# Fitting an antibody to the acidic face of a toxin

How do you grip a surface where carboxylates sit beside hydrophobic side chains? A carboxylate stripped of water needs a positive charge or hydrogen bonds in return, while its nonpolar neighbours need close packing. This is the problem posed by our target, a RelE/ParE family toxin from a type II toxin-antitoxin system of Pseudomonadota.

Target sequence: MIFIETPIFTEDVKELLSDEEYAEFQEYLADNPLAGDVIQQTGGLRKVRWSFQGKGKRGSVRIIYYYVTPASQIRLLLIYKKVFKMI

Starting antibody Fv: VH: EVQLLESGGGLVQPGGSLRLSCAASGFTFSNYRMSWVRQAPGKGLEWVSSIFSSIDLTYYADSVKGRFTISRDNSKNTLYLQMNSLRAEDTAVYYCARHIIINDVGTAGMDVWGQGTTVTVSS VL: QAVLTQPASLSASPGASASLTCTLRSGINVRNRNIYWYQQKPGSPPQYLLRYSADGSKQQGSGVPSRFSGSKDASANAGILLISGLQSEDEADYYCMIRRIFVNVFGGGTKLTVL

In silico complex, binder last:
Amino acid sequence: MIFIETPIFTEDVKELLSDEEYAEFQEYLADNPLAGDVIQQTGGLRKVRWSFQGKGKRGSVRIIYYYVTPASQIRLLLIYKKVFKMI
Amino acid sequence: EVQLLESGGGLVQPGGSLRLSCAASGFTFSNYRMSWVRQAPGKGLEWVSSIFSSIDLTYYADSVKGRFTISRDNSKNTLYLQMNSLRAEDTAVYYCARHIIINDVGTAGMDVWGQGTTVTVSS
Amino acid sequence: QAVLTQPASLSASPGASASLTCTLRSGINVRNRNIYWYQQKPGSPPQYLLRYSADGSKQQGSGVPSRFSGSKDASANAGILLISGLQSEDEADYYCMIRRIFVNVFGGGTKLTVL
Repeated sequence: MIFIETPIFTEDVKELLSDEEYAEFQEYLADNPLAGDVIQQTGGLRKVRWSFQGKGKRGSVRIIYYYVTPASQIRLLLIYKKVFKMI
Repeated sequence: EVQLLESGGGLVQPGGSLRLSCAASGFTFSNYRMSWVRQAPGKGLEWVSSIFSSIDLTYYADSVKGRFTISRDNSKNTLYLQMNSLRAEDTAVYYCARHIIINDVGTAGMDVWGQGTTVTVSS
Repeated sequence: QAVLTQPASLSASPGASASLTCTLRSGINVRNRNIYWYQQKPGSPPQYLLRYSADGSKQQGSGVPSRFSGSKDASANAGILLISGLQSEDEADYYCMIRRIFVNVFGGGTKLTVL
């Protein structure tokens, strides 16, 4: 399984996950490439929620990715925390 | 009728080389991820290497990285393992294994195994 | 610090149940793993038994009796192979396996003796 990151994903993952948390996500997704829900009308983009438990902290992120079945590639596009919208 | 048959095992001196082959039949070989798994005498299973349906995508255990090369020839339905710089700890039965496909996604599970070929590295 | 730890041996009586554990090392959460199980009888290659997936879904190997089942014990960080209604032919070595990013890792195996 090959992981390909966008520049935006590469920067944002460093802010949102520890190296250990990111490795755990990659290992999960490598064996579960279809875990994310297909985002309709995007040509096959998927959204997966990834929860983590740090010492005394819980959090979750959303990852937007694309799985390329013939090439066994996962293209990681975006990572973010849910943002509560303000008016 | 799905079958895997390994060959090419034998006795070799440390530092020597050996090429294993695995002949596949009864399935569309080119669609499947394939692996080599070895078992030293009286020991457990050790995954050695995998090659995906894309021949560019190969993985190796740290213990063999840089010394072993997995390859496949889909026109001959054959998997290969080139083993160089052999060591005594490489002595094992080497199994060829086919990975399971579930919902068109290859998985880490291996559902078809050959009978194995024995490699002995004498020191 | 083995990635997967299995007890070396286990004994159980015919007709009883055996619970074989596969403990993941600290830092690898069993909740996020597909656990693959294999049986190996003396002189034979391994045979695939089943997969218990991260999402709780199950996939039985072809011809594997339903008395073989998988589960997880999250509090122990372990995968579990349950064999109910033990028969003499269930005497074998049993291996668990997980995938990491680039590698597959087997447990050390459990020798099940049916007395």

Every structure and every effect on binding here is a computational prediction, not a measurement. Numbering is sequential along each chain. Each mutant is made from, and compared with, the best design so far.

## Heavy-chain Ala108Tyr

Problem: Heavy-chain Ala108, in CDR-H3, only grazes target Asp31. Does Ala108Tyr impair binding?

Solution: Yes, predicted binding is badly impaired, and alanine stays. The mutant cannot be placed reliably on the target, perhaps because the ring lacks room.

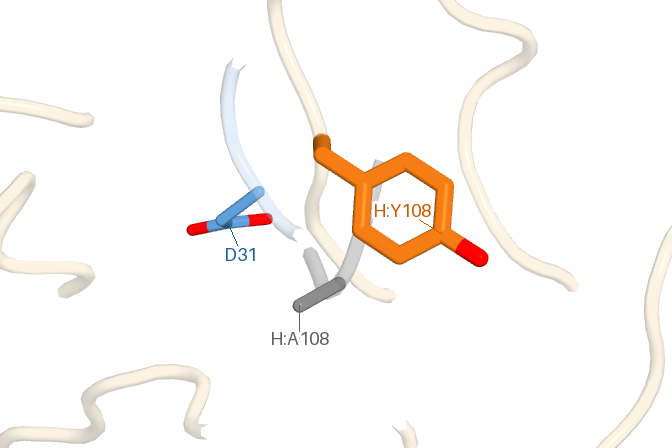
Heavy-chain Ala108Tyr near target Asp31, overlaid on the earlier pose, with the old side chain gray, the new one orange and the target blue. Only one of the repeated predictions is pictured each time, with dashes for its possible hydrogen bonds; the text follows the consensus of the predictions, so the two can differ.

## Light-chain Arg33His

Problem: Light-chain Arg33, in CDR-L1, forms salt bridges with Glu24 and Glu27 on a target helix. Which direction does binding move with Arg33His?

Solution: Sharply downward in the prediction, so arginine stays. No dependable pose emerges. Histidine, shorter and mostly uncharged, probably cannot replace those bridges.

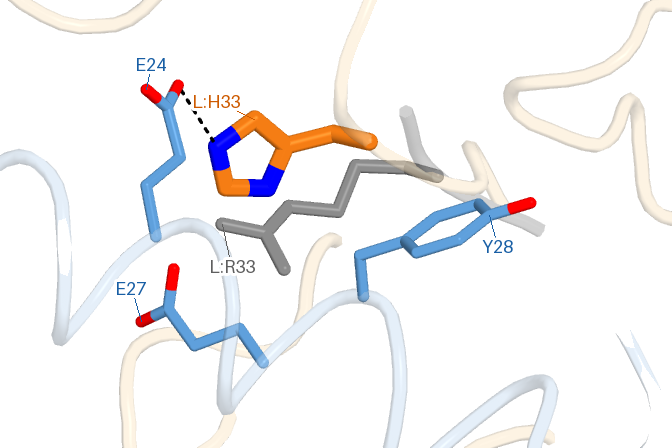
Light-chain Arg33His with target Glu24, Glu27 and Tyr28.

## Heavy-chain Phe52Tyr and light-chain Asn32Arg

Problem: Heavy-chain Phe52, in CDR-H2, rests against target Ser72. Light-chain Asn32, in CDR-L1, hydrogen-bonds to target Glu24 and touches Tyr28 and Trp50. What verdict would you give Phe52Tyr with Asn32Arg?

Solution: Favourable; predicted binding goes up, and both mutations carry forward. The tyrosine keeps target Ser72, adds contact with Met1 and hydrogen-bonds to its backbone. The arginine lies against target Trp50, bonds to the Ser51 backbone and takes over the Glu24 salt bridge from light-chain Arg33. Either mutation, or both, could explain the gain.

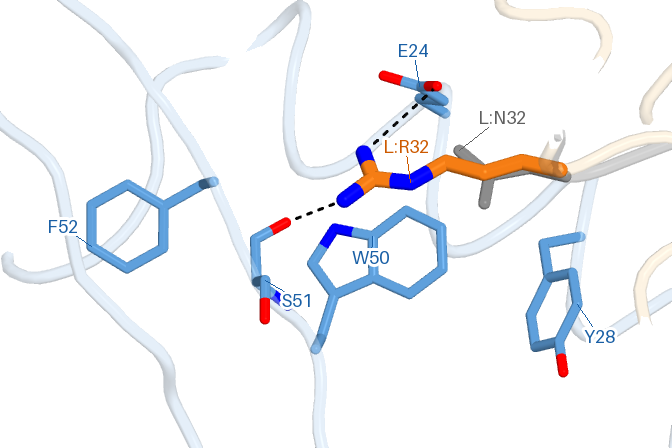
Light-chain Asn32Arg with target Glu24, Tyr28, Trp50, Ser51 and Phe52.

## Heavy-chain Gly106Asn

Problem: Heavy-chain Gly106, in CDR-H3, has no lasting contact with the target. How would you characterise the effect of Gly106Asn?

Solution: Neutral: computed binding is essentially unaltered, and glycine stays. Asparagine finds no steady partner either, which may be why little changes.

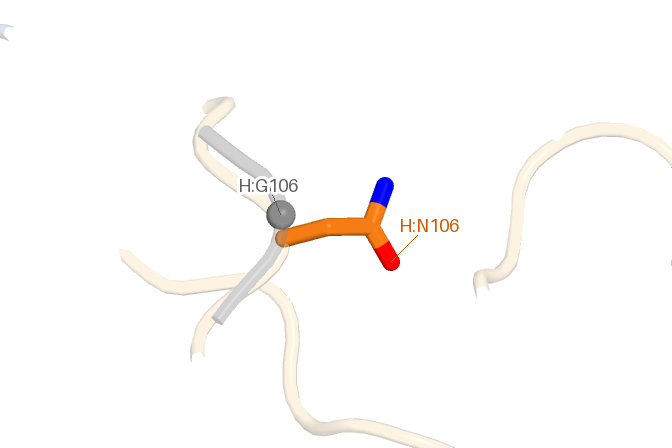
Heavy-chain Gly106Asn, with no target residue near enough to draw.

## Heavy-chain Leu57Asn

Problem: Heavy-chain Leu57, in CDR-H2, leans on Ile2 in a target strand. Does Leu57Asn impair binding?

Solution: No, it greatly improves predicted binding, and this mutant becomes the best design so far. Asparagine touches the same target Ile2, so the contacts do not explain the gain.

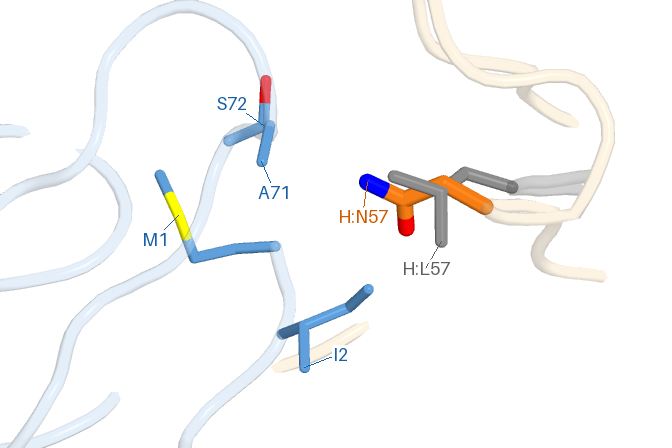
Heavy-chain Leu57Asn with target Met1, Ile2, Ala71 and Ser72.

## Heavy-chain Asn103Asp and light-chain Ile101Tyr

Problem: Heavy-chain Asn103, in CDR-H3, has no steady target partner. Light-chain Ile101, in CDR-L3, nestles against target Phe3, Gln26 and Glu27. Which way does binding move with Asn103Asp and Ile101Tyr?

Solution: Steeply downward, as modelled, and neither is kept. The aspartate brushes target Leu34. The tyrosine touches only target Glu27, bonding to it through its own backbone, while light-chain Phe102 takes up target Phe3 and light-chain Arg100 loses its packing against target Glu27. The ring may disturb the loop, but the two effects cannot be separated.

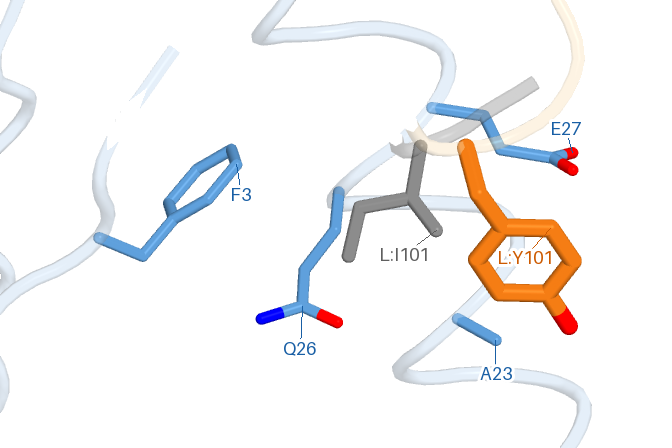
Light-chain Ile101Tyr with target Phe3, Ala23, Gln26 and Glu27.

## Light-chain Ile101Lys

Problem: Light-chain Ile101 sits against target Phe3, Gln26 and Glu27. What is your verdict on Ile101Lys?

Solution: Unfavourable; predicted binding goes down, and isoleucine stays. Lysine still touches target Gln26 and Glu27 and hydrogen-bonds to Gln26, but loses Phe3 and forms no salt bridge. Light-chain Arg100 again loses its packing. The new bond apparently does not repay the lost nonpolar contact.

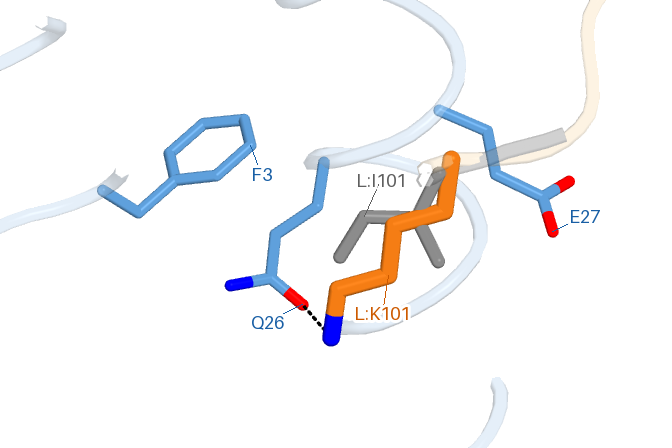
Light-chain Ile101Lys with target Phe3, Gln26 and Glu27.

## Light-chain Ile101Asp and Val103Glu

Problem: While light-chain Ile101 meets target Phe3, Gln26 and Glu27, its CDR-L3 neighbour Val103 makes no consistent contact. How would you characterise Ile101Asp with Val103Glu?

Solution: Very unfavourable: computed binding suffers greatly, and both are dropped. There is no trustworthy pose to inspect, but an acidic helix plausibly repels added carboxylates.

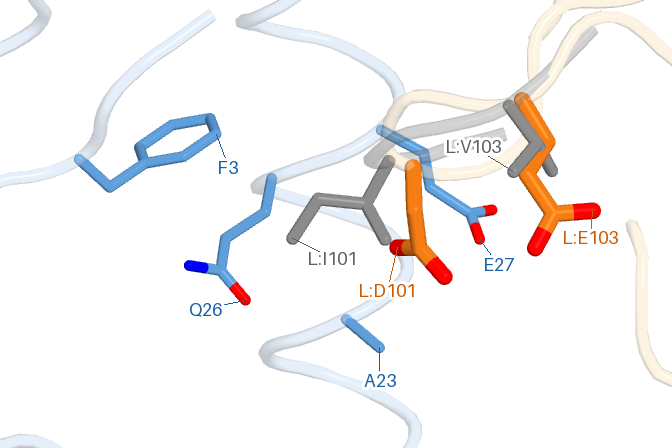
Light-chain Ile101Asp and Val103Glu, overlaid on the earlier pose, with target Phe3, Ala23, Gln26 and Glu27.

## Light-chain Ile101Asn

Problem: Light-chain Ile101Asn puts an amide of similar size where isoleucine meets target Phe3, Gln26 and Glu27. Does it impair binding?

Solution: Yes, severely in the prediction, so isoleucine remains. Asparagine offers only a bond from its backbone to target Glu27. Light-chain Arg99 loses its bond to the target Ala30 backbone, and light-chain Arg100 its salt bridge and packing with target Glu27, although light-chain Phe102 picks up target Phe3. Isoleucine therefore seems to help seat the whole loop.

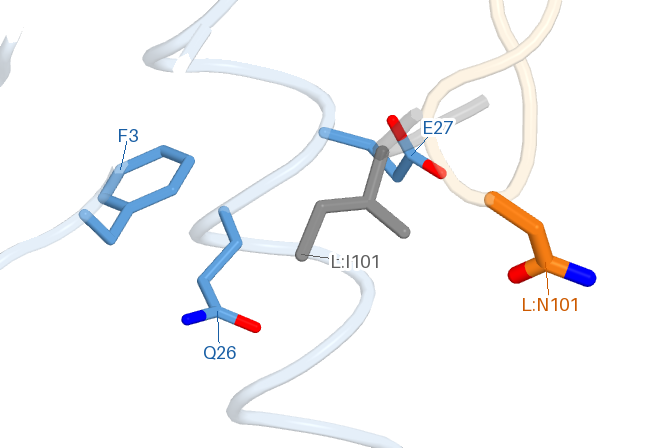
Light-chain Ile101Asn with target Phe3, Gln26 and Glu27.

## Heavy-chain Tyr52Gly

Problem: Heavy-chain Tyr52 lies against target Met1 and Ser72 and bonds to the Met1 backbone. Where does binding go with Tyr52Gly?

Solution: Predicted binding falls a long way, and tyrosine stays. Glycine holds no target contact, and light-chain Ile101 newly touches target Ala23 without making up the loss. The tyrosine probably anchors this end of the interface.

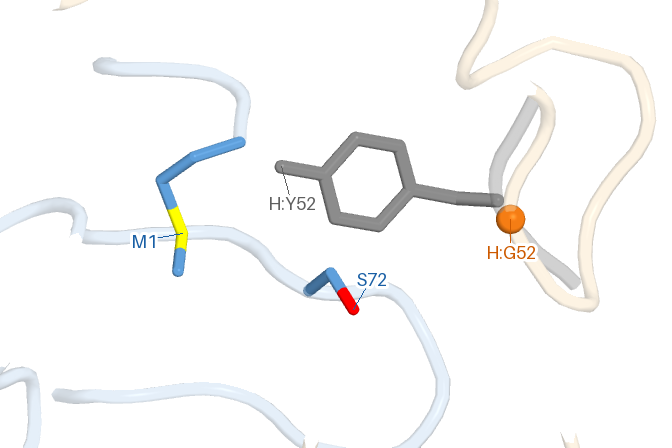
Heavy-chain Tyr52Gly with target Met1 and Ser72.

## Light-chain Arg32Val and Arg33Asn

Problem: Light-chain Arg32 pairs with target Glu24 and contacts Trp50 and Ser51, while light-chain Arg33 pairs with target Glu27. What verdict would you give Arg32Val with Arg33Asn?

Solution: Strongly unfavourable; modelled binding drops, and both arginines stay. The mutant finds no convincing pose. Losing two positive charges opposite the glutamates is a likely cause, though each mutation's share is unknown.

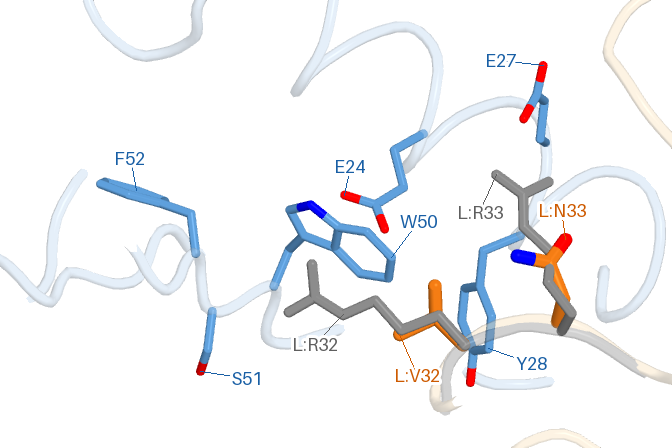
Light-chain Arg32Val and Arg33Asn, overlaid on the earlier pose, with target residues including Glu24, Glu27, Trp50 and Ser51.

## Heavy-chain Ala108Gly

Problem: In the best design so far, the backbone of heavy-chain Ala108 hydrogen-bonds to target Asp31. How would you characterise Ala108Gly?

Solution: Unfavourable: predicted binding suffers, and alanine is retained. Glycine loses the bond and only skims target Asp31. The methyl group may help hold the backbone in position.

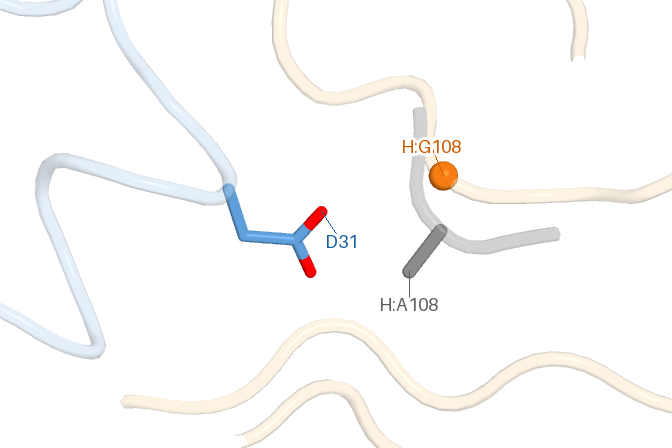
Heavy-chain Ala108Gly with target Asp31.

## Light-chain Asn29Gly and Asn34Ser

Problem: In CDR-L1, light-chain Asn29 just brushes target Glu24. Light-chain Asn34 presses against target Asp31, bonding to its side chain and backbone and to target Asn32. Do Asn29Gly and Asn34Ser impair binding?

Solution: Yes, computed binding is impaired, and neither carries forward. Glycine has no steady contact, and serine keeps only a bond to target Asp31. Light-chain Arg33 loses packing against target Glu27, while light-chain Ile101 gains target Ala23. The thinner hydrogen-bond network may be responsible, though glycine could also loosen the loop.

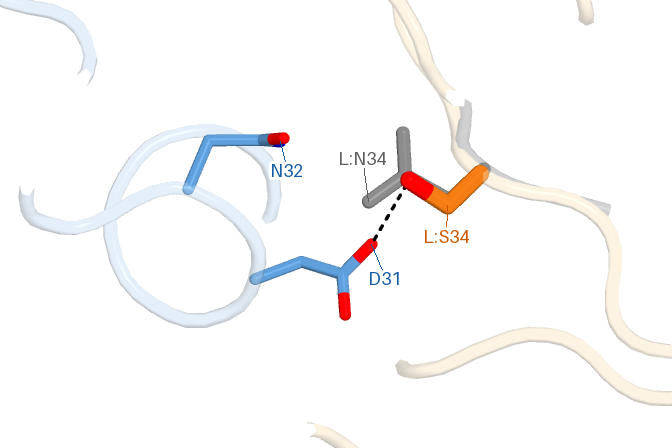
Light-chain Asn34Ser with target Asp31 and Asn32.

## Heavy-chain Tyr52Gly and light-chain Ile101Glu

Problem: Heavy-chain Tyr52 contacts target Met1 and Ser72, and light-chain Ile101 contacts target Phe3, Gln26 and Glu27. Which direction does binding move with Tyr52Gly and Ile101Glu?

Solution: Far downward by prediction, so both are set aside. No reliable pose results. Tyr52Gly is already very costly alone, so we cannot tell what the glutamate adds, although repulsion from target Glu27 is plausible.

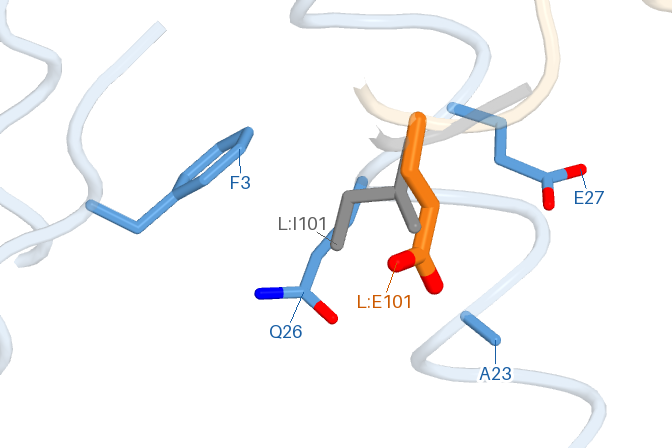
Light-chain Ile101Glu, overlaid on the earlier pose, with target Phe3, Ala23, Gln26 and Glu27.

## Light-chain Tyr36Phe and Arg100Ser

Problem: Light-chain Tyr36, in CDR-L1, touches and hydrogen-bonds to target Asp31. Light-chain Arg100, in CDR-L3, lies against target Glu27 in a salt bridge. What is your verdict on Tyr36Phe with Arg100Ser?

Solution: Unfavourable; predicted binding goes down sharply, and neither is kept. The mutant's placement is uncertain. Each mutation removes a carboxylate's partner, so either could contribute.

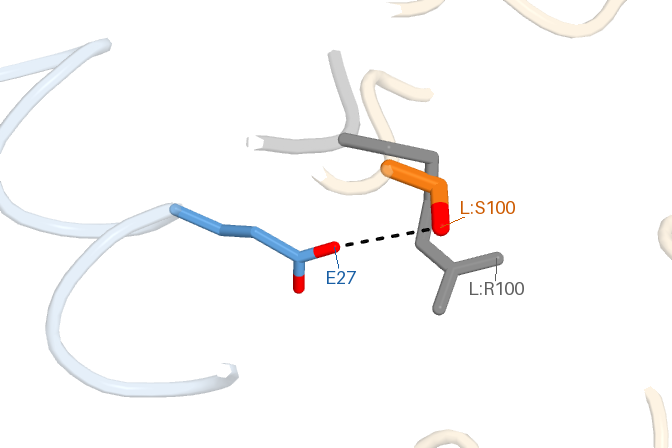
Light-chain Arg100Ser with target Glu27.

## What does this target want from a binder?

The best design overall carries heavy-chain Phe52Tyr and Leu57Asn with light-chain Asn32Arg. It is predicted to bind far better than the start, with moderate confidence in the modelled interface.

Its sequence: VH: EVQLLESGGGLVQPGGSLRLSCAASGFTFSNYRMSWVRQAPGKGLEWVSSIYSSIDNTYYADSVKGRFTISRDNSKNTLYLQMNSLRAEDTAVYYCARHIIINDVGTAGMDVWGQGTTVTVSS VL: QAVLTQPASLSASPGASASLTCTLRSGINVRRRNIYWYQQKPGSPPQYLLRYSADGSKQQGSGVPSRFSGSKDASANAGILLISGLQSEDEADYYCMIRRIFVNVFGGGTKLTVL

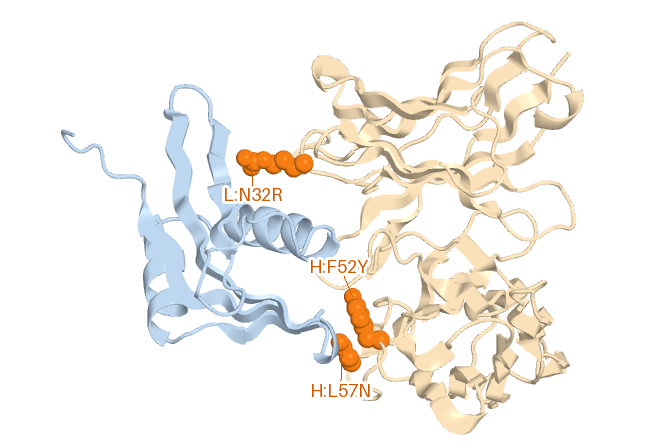
The whole final complex, with the target pale blue, the binder pale orange and side chains that differ from the start as orange spheres.

Along the acidic helix, the predictions favour arginines at light-chain 32, 33 and 100, facing target Glu24 and Glu27, though only position 33 is tested alone. Around target Asp31, they favour hydrogen-bond donors, light-chain Asn34 and Tyr36, both tested only in double mutants. Light-chain Arg99 holds the neighbouring target Ala30 backbone, and at heavy-chain 108 alanine fares better than glycine or tyrosine.

Beside these polar contacts, the predictions favour hydrophobic isoleucine at light-chain 101, against target Phe3. At the target's N-terminus, they favour tyrosine at heavy-chain 52 and asparagine over leucine at heavy-chain 57, with heavy-chain Tyr59 also bonding to the target Met1 backbone.

They argue against stripping partners from the target's carboxylates, adding acidic residues to CDR-L3, making light-chain 101 polar or charged, and removing the ring at heavy-chain 52.